Lessons from a minibinder against a Sphingomonadales enzyme

The target is an endonuclease/exonuclease/phosphatase family protein from Sphingomonadales.

Target sequence: MRIVSWNCNGGLRRKTALLDDLNADILIVQECEDPAAYGADYRTWAGDHIWIGDLRSKGLGIFARSGLQLEPLDWQGSEFRLFLPARIGGRFDMLGAWTQNAKPASTAYIGQLWGYLQANRKNLSECTLVCGDFNSNRIWDRPRRIGNHSHVVADLAQLGLVSLYHHRLEEEQGAETVPTFYLSRKAERPFHIDYIFAHQDLTLQSGFSFEIGQAEQWLTASDHLPLIADLQIEHLPPLPRSS

Starting binder sequence: FEEELLKLFRSMSEEEKDELQEAFQDFLFGSKDVIKEFEESDDDDDENKRAYEQFEDMLDFAYKANKLLYEFRQQ

Folding the sequences together gives this model.
């Protein structure tokens, strides 16, 4: 299964050919338009999907391909923005993420994801993937405050969920050699702020791969690069039974 | 002047350094909308061009200073 996460920087309806070339089974796209509010070509391209957002022009979408079923999940924490839980093919859960600014500042970005994870401890499992734009990196950790980037990483690790980038490249949080984002699309202002977290057993499989799109190919379309993961999802732990 | 920043960082408490990192993050990510507004402007007035250049210089400084502070704290 190929999973792609991309902050498209708006205007996805004009960028669909770039994503089609990736041949993804699941797309998690941040800053995309609501297909329901736009023309037939974009709605047809969207196919089976779920979308949330405050503005029709910029939201968070999950798009299914290859006959995969999407089931939106009724999780907690609607006060935290923007998170989109869905069950994929009845087999595993995808939490799409696009963290927002908020007040007070201690709750902004990674603080939104922290709060969402706390509200959904009973809903999270070893079969959860967490994918998207976290707008965060360990370089902004405030070690004396609860809910920083490292605390989120540690909470996910308690479920066996690891960053696919950091596991594949054997790099430390805050010391990444490959960027995901360029502020003002300037080569001299790189950051690593987009992630795919998944169960560590997926990284042990021969079919596992993880790539970040090349800046020379993608930077003209967005200030973010796509994350591309090939996963043998049959190796995920089974979905937990309802208790 | 990286040496002057390092002298400043050595004089700061851990709490002050935490606050400075938060300020860098807020500025760097809060700037995305401002950058977009400048890029979409049709106004080529010399005053607006100078304002944008000064803003970009502030972003470059904040990026470098934030990176230096992080590296300093890893020692």

All structures and binding effects described here are computed predictions, and none comes from a measurement.

The first mutant carries Y70L. Once this change is introduced, the binder is predicted to bind neither more tightly nor more weakly. Tyr70, in the binder's third helix, lies against the target's Ile139 and Gly174. Leucine reaches only Ile139, which suggests that a nonpolar contact there can suffice without the ring or its hydroxyl. The starting sequence remains the best design so far.

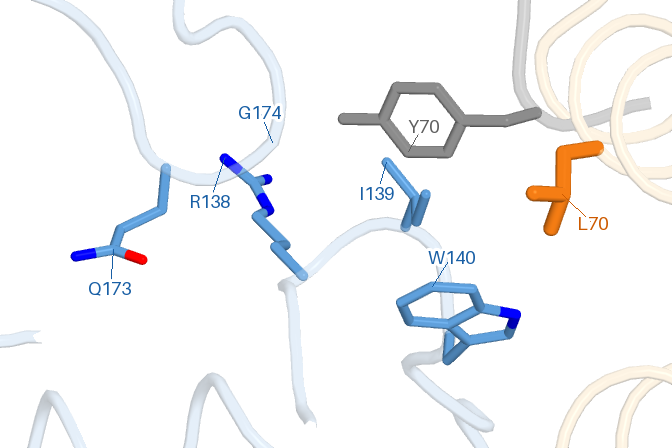
Y70L near target Ile139 and Gly174, with the old side chain in gray, the new one in orange and target residues in blue. Throughout, dashed lines are the polar contacts of just the one model drawn; a bond that most other predictions lack is treated as absent in the text.

The next mutant combines Q25V and Y63Q. It seems, from the prediction, to bind less strongly than the best design so far. In the second helix, Val25 keeps the contact that Gln25 makes with target Trp140 and adds Tyr109. In the third, Tyr63 spreads across the target's Arg189, Pro190 and Phe191, whereas glutamine touches only Phe191. Losing that broad aromatic face is a plausible cost, but either change could be responsible. Both are dropped.

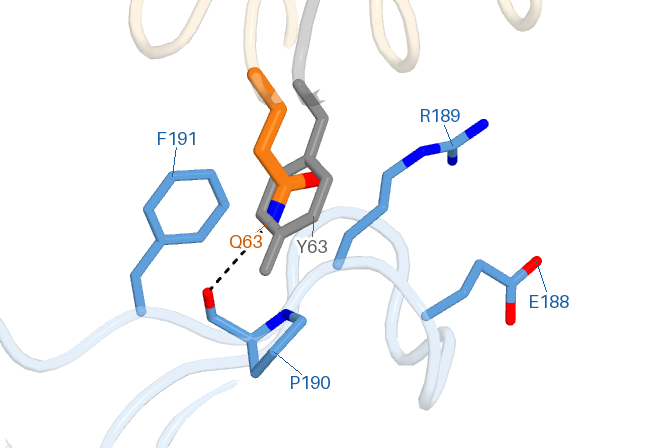
Y63Q beside target Glu188, Arg189, Pro190 and Phe191.

With E56Q applied, predicted binding is enhanced. Glu56, in the binder's third helix, hydrogen bonds to target Ser184 and forms a salt bridge with Arg189. Glutamine keeps the Ser184 bond and meets Arg189 with hydrogen bonds, including one through the backbone. The binder's Asp60 already pairs with that arginine, so a neutral amide may serve better than another acid that must shed its water. This mutant becomes the best design so far.

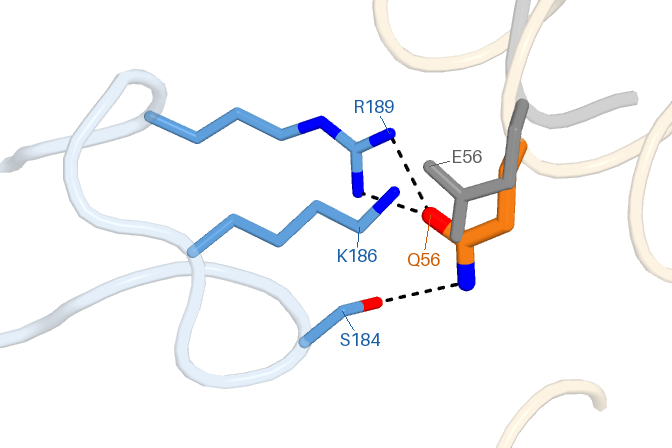
E56Q with target Ser184, Lys186 and Arg189.

For D60R, the computed result is a step back from the best design so far. One turn along from Gln56, the binder's Asp60 sits near the acidic Glu188 of the target but forms a salt bridge with Arg189. Arginine removes that bridge and sets positive charge beside positive charge. The pairing with Arg189 apparently matters more than relief from Glu188, and Asp60 stays.

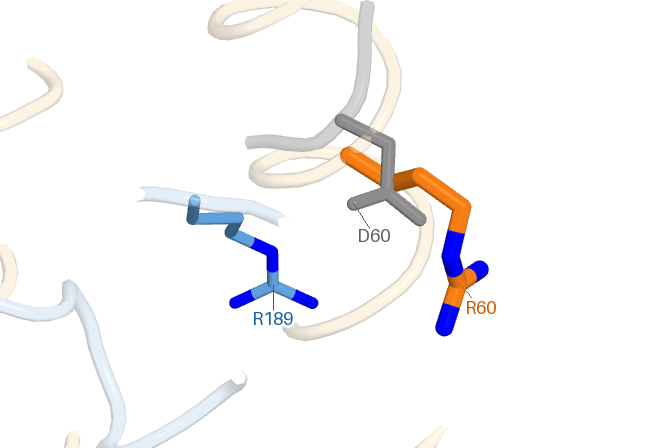
D60R next to target Arg189.

Once N66Y is introduced, the modelled binding is about as tight as before. Asn66, in the binder's third helix, touches target Trp140 and hydrogen bonds to it. Tyrosine gives up the bond and lies against both Trp140 and Ile139. Extra nonpolar contact may roughly repay the lost polar one, and the change is not kept.

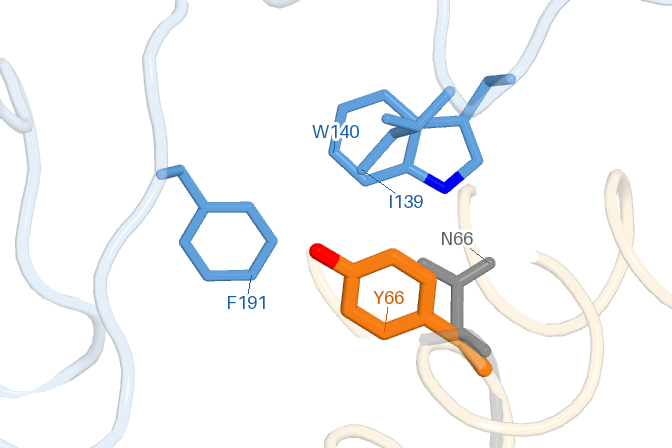
N66Y among target Ile139, Trp140 and Phe191.

The mutant with K36E and D60L is expected to bind less strongly than the best design so far. Lys36, in the binder's second helix, only grazes target Asn9. Glutamate there pairs with target Lys58, but it also approaches the acidic Glu31, and the binder's Asp33 loses its own bridge to Lys58. Leu60 touches target Glu188 and cannot pair with Arg189. This fits the value of an acid at position 60, although the effects are not separated. Neither change is kept.

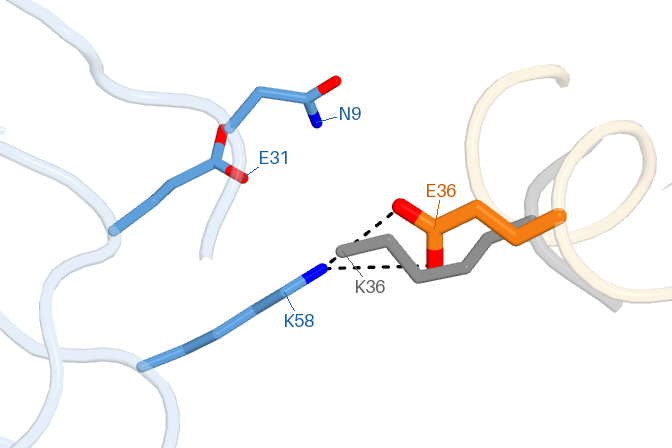
K36E near target Asn9, Glu31 and Lys58.

With Q25N and S31F applied, predicted binding is greatly reduced. In the best design so far, the binder's Gln25 rests on target Trp140 and hydrogen bonds to the backbone of Asn135. Asparagine, one carbon shorter, keeps only the Trp140 contact. Ser31, on the same helix, just brushes target Leu183, and phenylalanine finds no lasting partner. Lost reach, unhelpful bulk or both may explain the fall, and the pair is discarded.

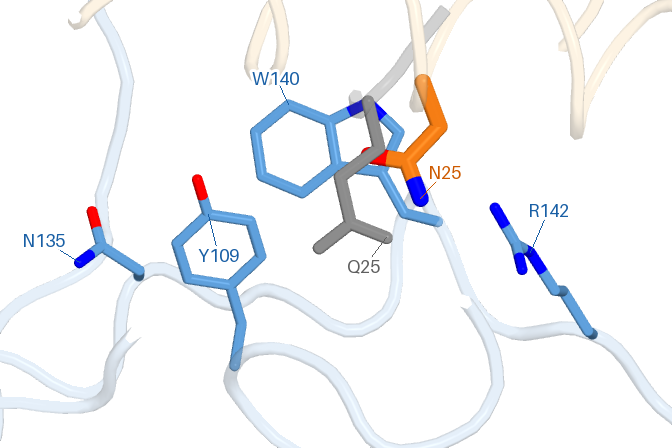
Q25N with target Tyr109, Asn135, Trp140 and Arg142.

For E22Y with L28I, both in the second helix, the prediction is an improvement on the best design so far. Tyr22 keeps the contacts of Glu22 with target Ala105 and Arg142 but gives up salt bridges to Arg142 and Arg145 and a hydrogen bond to the Ser106 backbone. The binder's Asp18 and Glu19 now pair with target Arg144 and Arg145, perhaps compensating. Ile28 touches target Phe191 as well as Leu183, a good setting for a branched nonpolar side chain. The credit cannot be divided, and both changes are carried forward.

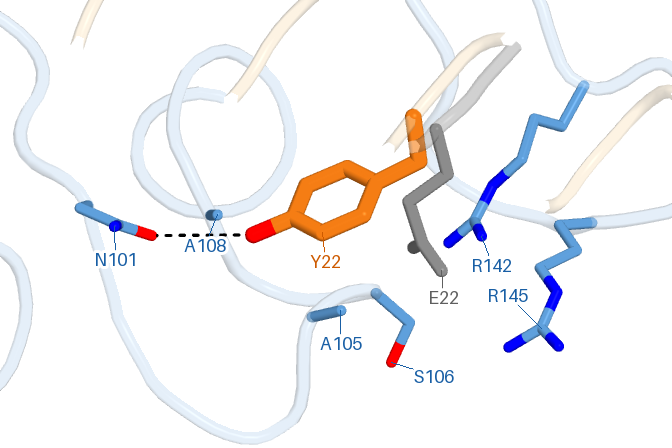
E22Y near target Ala105, Ser106, Arg142 and Arg145.

Once S31T is introduced, the binder is predicted to bind more weakly. Threonine loses the faint touch of Ser31 on target Leu183 and gains nothing steady. Next door, the binder's Lys32 loses its salt bridges to target Glu31 and Asp223, and Ile35 leaves Ser184. A larger side chain may disturb how this stretch of helix sits, which would also fit the earlier phenylalanine. Ser31 stays.

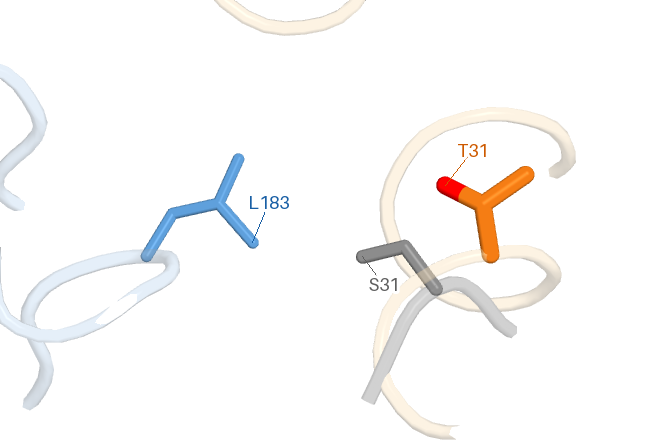
S31T beside target Leu183.

The mutant with E14D and F29Y seems, in the prediction, to bind far less strongly than the best design so far. In the binder's second helix, Asp14 replaces a backbone hydrogen bond to target Arg144 with a salt bridge. Phe29 nestles among the target's Tyr109, Asn135, Trp140 and Ile193, while tyrosine keeps only Tyr109 and Asn135. The binder's Lys32 also loses its bridge to target Asp223. The added hydroxyl may be hard to accommodate, but Asp14 could share the blame. Both changes are dropped.

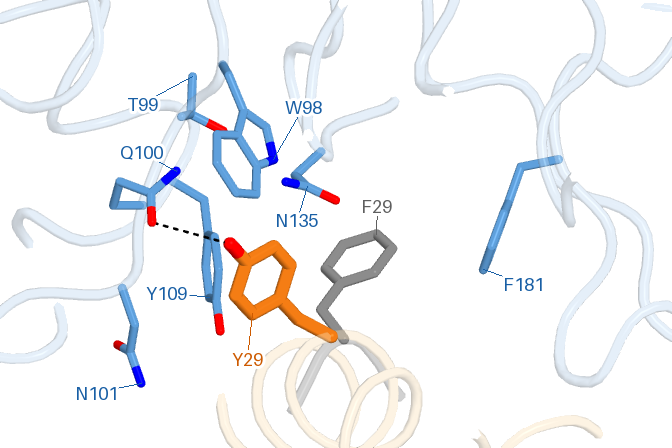
F29Y with target residues including Asn101, Tyr109, Asn135 and Phe181.

With Y70I applied, binding is computed to be reduced. Isoleucine touches target Ile139 just as the binder's Tyr70 now does, so the contacts do not explain the loss. Leucine is tolerated here in the starting design, and one possibility is that isoleucine, which branches close to the backbone, suits this helix less well. Tyr70 stays.

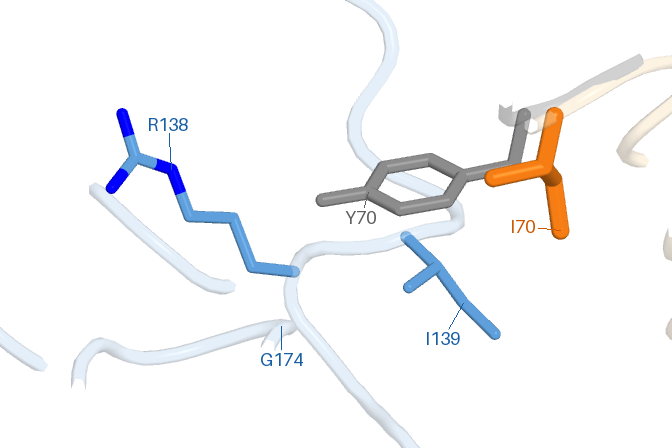
Y70I near target Arg138, Ile139 and Gly174.

For E14K with Q25L, the modelled result falls far below the best design so far. The binder's Lys14 loses touch with target Arg144, in a loop already rich in positive charge. Leu25 still meets target Trp140 but has no amide to bond with the Asn135 backbone. The binder settles in a different position, and its Asp18 and Glu19 lose their salt bridges to target Arg144 and Arg145. Either change could drive this, and neither is kept.

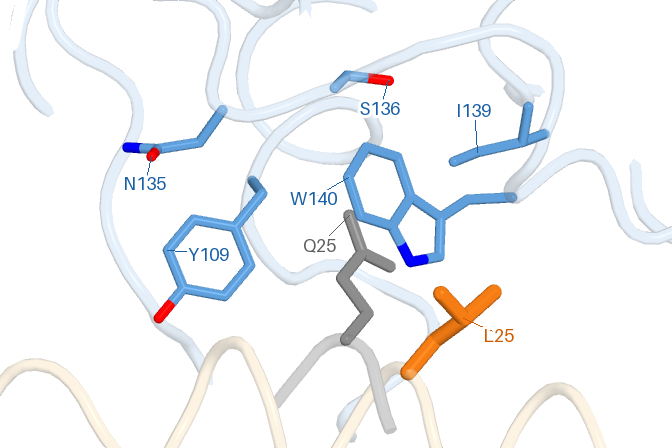
Q25L among target Tyr109, Asn135, Ile139 and Trp140.

Once Y22R is introduced, the binder is expected to be neither tighter nor weaker. Like Tyr22, arginine lies against target Ala105, and it adds a hydrogen bond to that residue's backbone. It also brings positive charge close to target Arg142. The gain and the repulsion may cancel, and the binder keeps Tyr22.

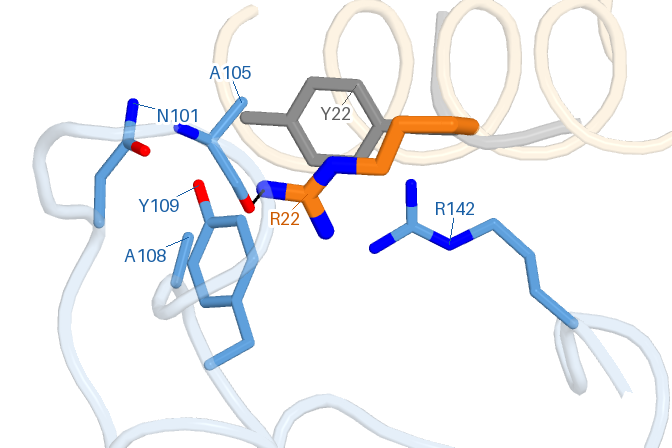
Y22R beside target Ala105 and Arg142.

The mutant with Y22W and Q56E is predicted to bind about as strongly as the best design so far. The binder's Trp22 leaves target Arg142 and covers Ala105, Ala108 and Tyr109. Glu56 restores the original salt bridge to target Arg189. Since glutamine is favored at 56 in the earlier single change, tryptophan may be offsetting a loss, though it is not tested alone. Neither change is adopted.

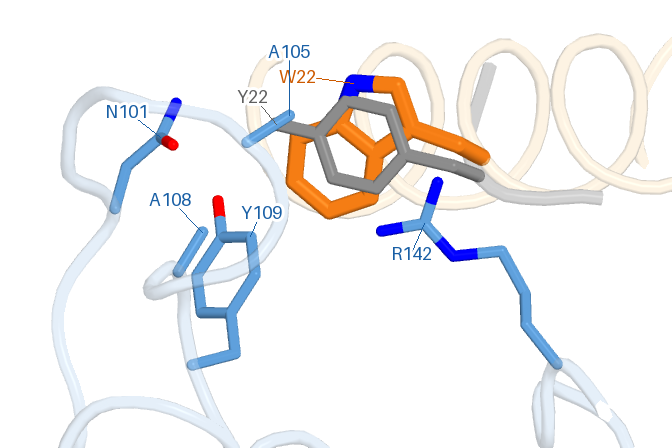
Y22W near target Ala105, Ala108, Tyr109 and Arg142.

With I35R and N66E applied, predicted binding drops sharply. Arg35, in the binder's second helix, touches target Ser184 as isoleucine does, and Glu66 preserves the hydrogen bond of Asn66 to target Trp140. The contacts offer no clear explanation. Both changes introduce a charge without gaining a salt bridge, which may be costly where water is excluded. The pair is discarded.

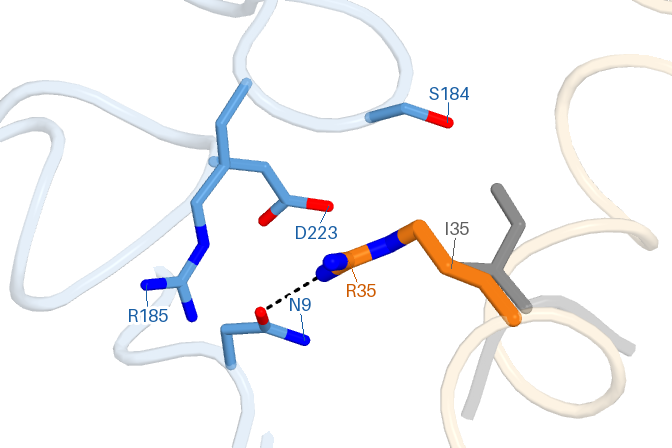
I35R near target Asn9, Ser184, Arg185 and Asp223.

For F29L with K32R, the computed result is an advance on the best design so far. The binder's Leu29 keeps target Tyr109 and Asn135 but lets go of Trp140 and Ile193. Tyr29 loses the same contacts, so that loss alone is unlikely to explain the earlier fall. Arg32 retains the lysine's salt bridges to target Glu31 and Asp223 and its contact with Phe181, while dropping a hydrogen bond to His224. Its broad charged group may span the acids better, or the smaller leucine may ease the fit. Both changes are carried forward.

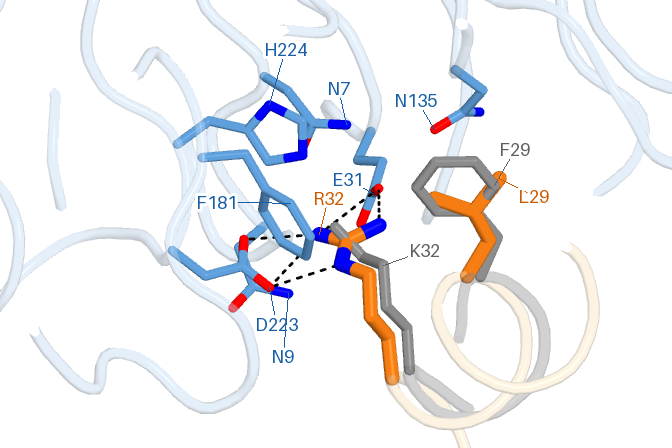
K32R and F29L with target residues including Glu31, Asn135, Phe181 and Asp223.

Once K17L and Y22E are introduced, predicted binding is essentially unchanged. Neither lysine nor leucine at binder position 17 holds on to the target. Tyr22 by now hydrogen bonds to target Asn101 and touches Ala105, Ala108, Tyr109 and Arg142. Glutamate gives up Asn101, Ala108 and Tyr109 but regains salt bridges to Arg142 and Arg145. The site appears to accept either aromatic contact or charge pairing, and these changes are not kept.

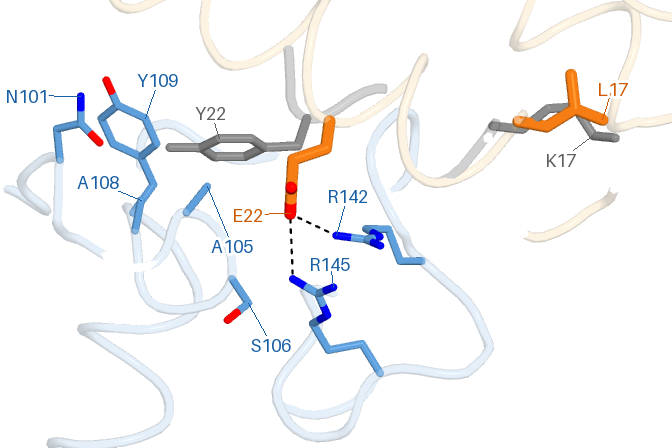
Y22E and K17L with target residues including Asn101, Ala105, Tyr109, Arg142 and Arg145.

The best design overall carries E22Y, L28I, F29L, K32R and E56Q. It is predicted to bind far better than the starting design, and its interface is modelled with confidence.

Final binder sequence: FEEELLKLFRSMSEEEKDELQYAFQDFILGSRDVIKEFEESDDDDDENKRAYEQFQDMLDFAYKANKLLYEFRQQ

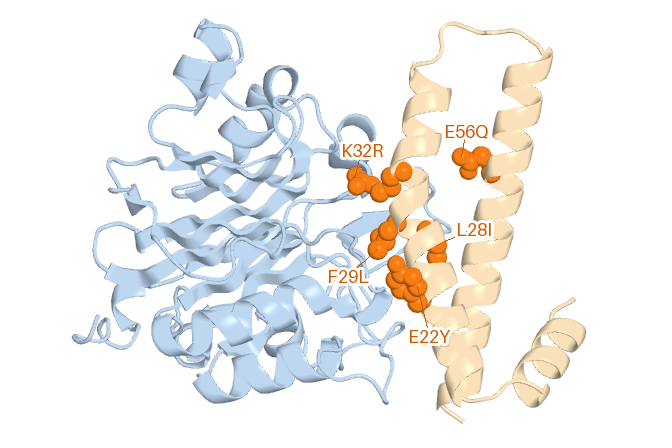
The whole final complex, with the target in pale blue, the binder in pale orange and side chains that differ from the start as orange spheres.

The predictions favor a binder that lays its second and third helices across the target's loops. On the second helix, acids at 18 and 19 meet target Arg142, Arg144 and Arg145, and Asp33 meets Lys58. Gln25 has the length and the amide to reach the target's Asn135 backbone while resting on Trp140. Nonpolar side chains at 28 and 29 face target Leu183, Phe191 and Tyr109, and a positive one at 32 joins Glu31 and Asp223. Ile28, Leu29 and Arg32 are the favored choices, though each arrives with another change. Position 22 is permissive, provided it perhaps keeps the contact with target Ala105 that every residue tried there shares.

On the third helix, the predictions favor a neutral amide at 56 and an acid at 60, both engaging target Arg189. The ring of Tyr63 covers target Pro190 and Phe191, asparagine or tyrosine at 66 meets Trp140, and tyrosine or leucine at 70 meets Ile139.

The single changes to avoid, by these predictions, are arginine at 60, threonine at 31 and isoleucine at 70. Paired changes also argue, less firmly, against replacing Glu14, Gln25 or Tyr63, putting tyrosine at 29 or an acid at 36, and adding unpartnered charges at 35 and 66.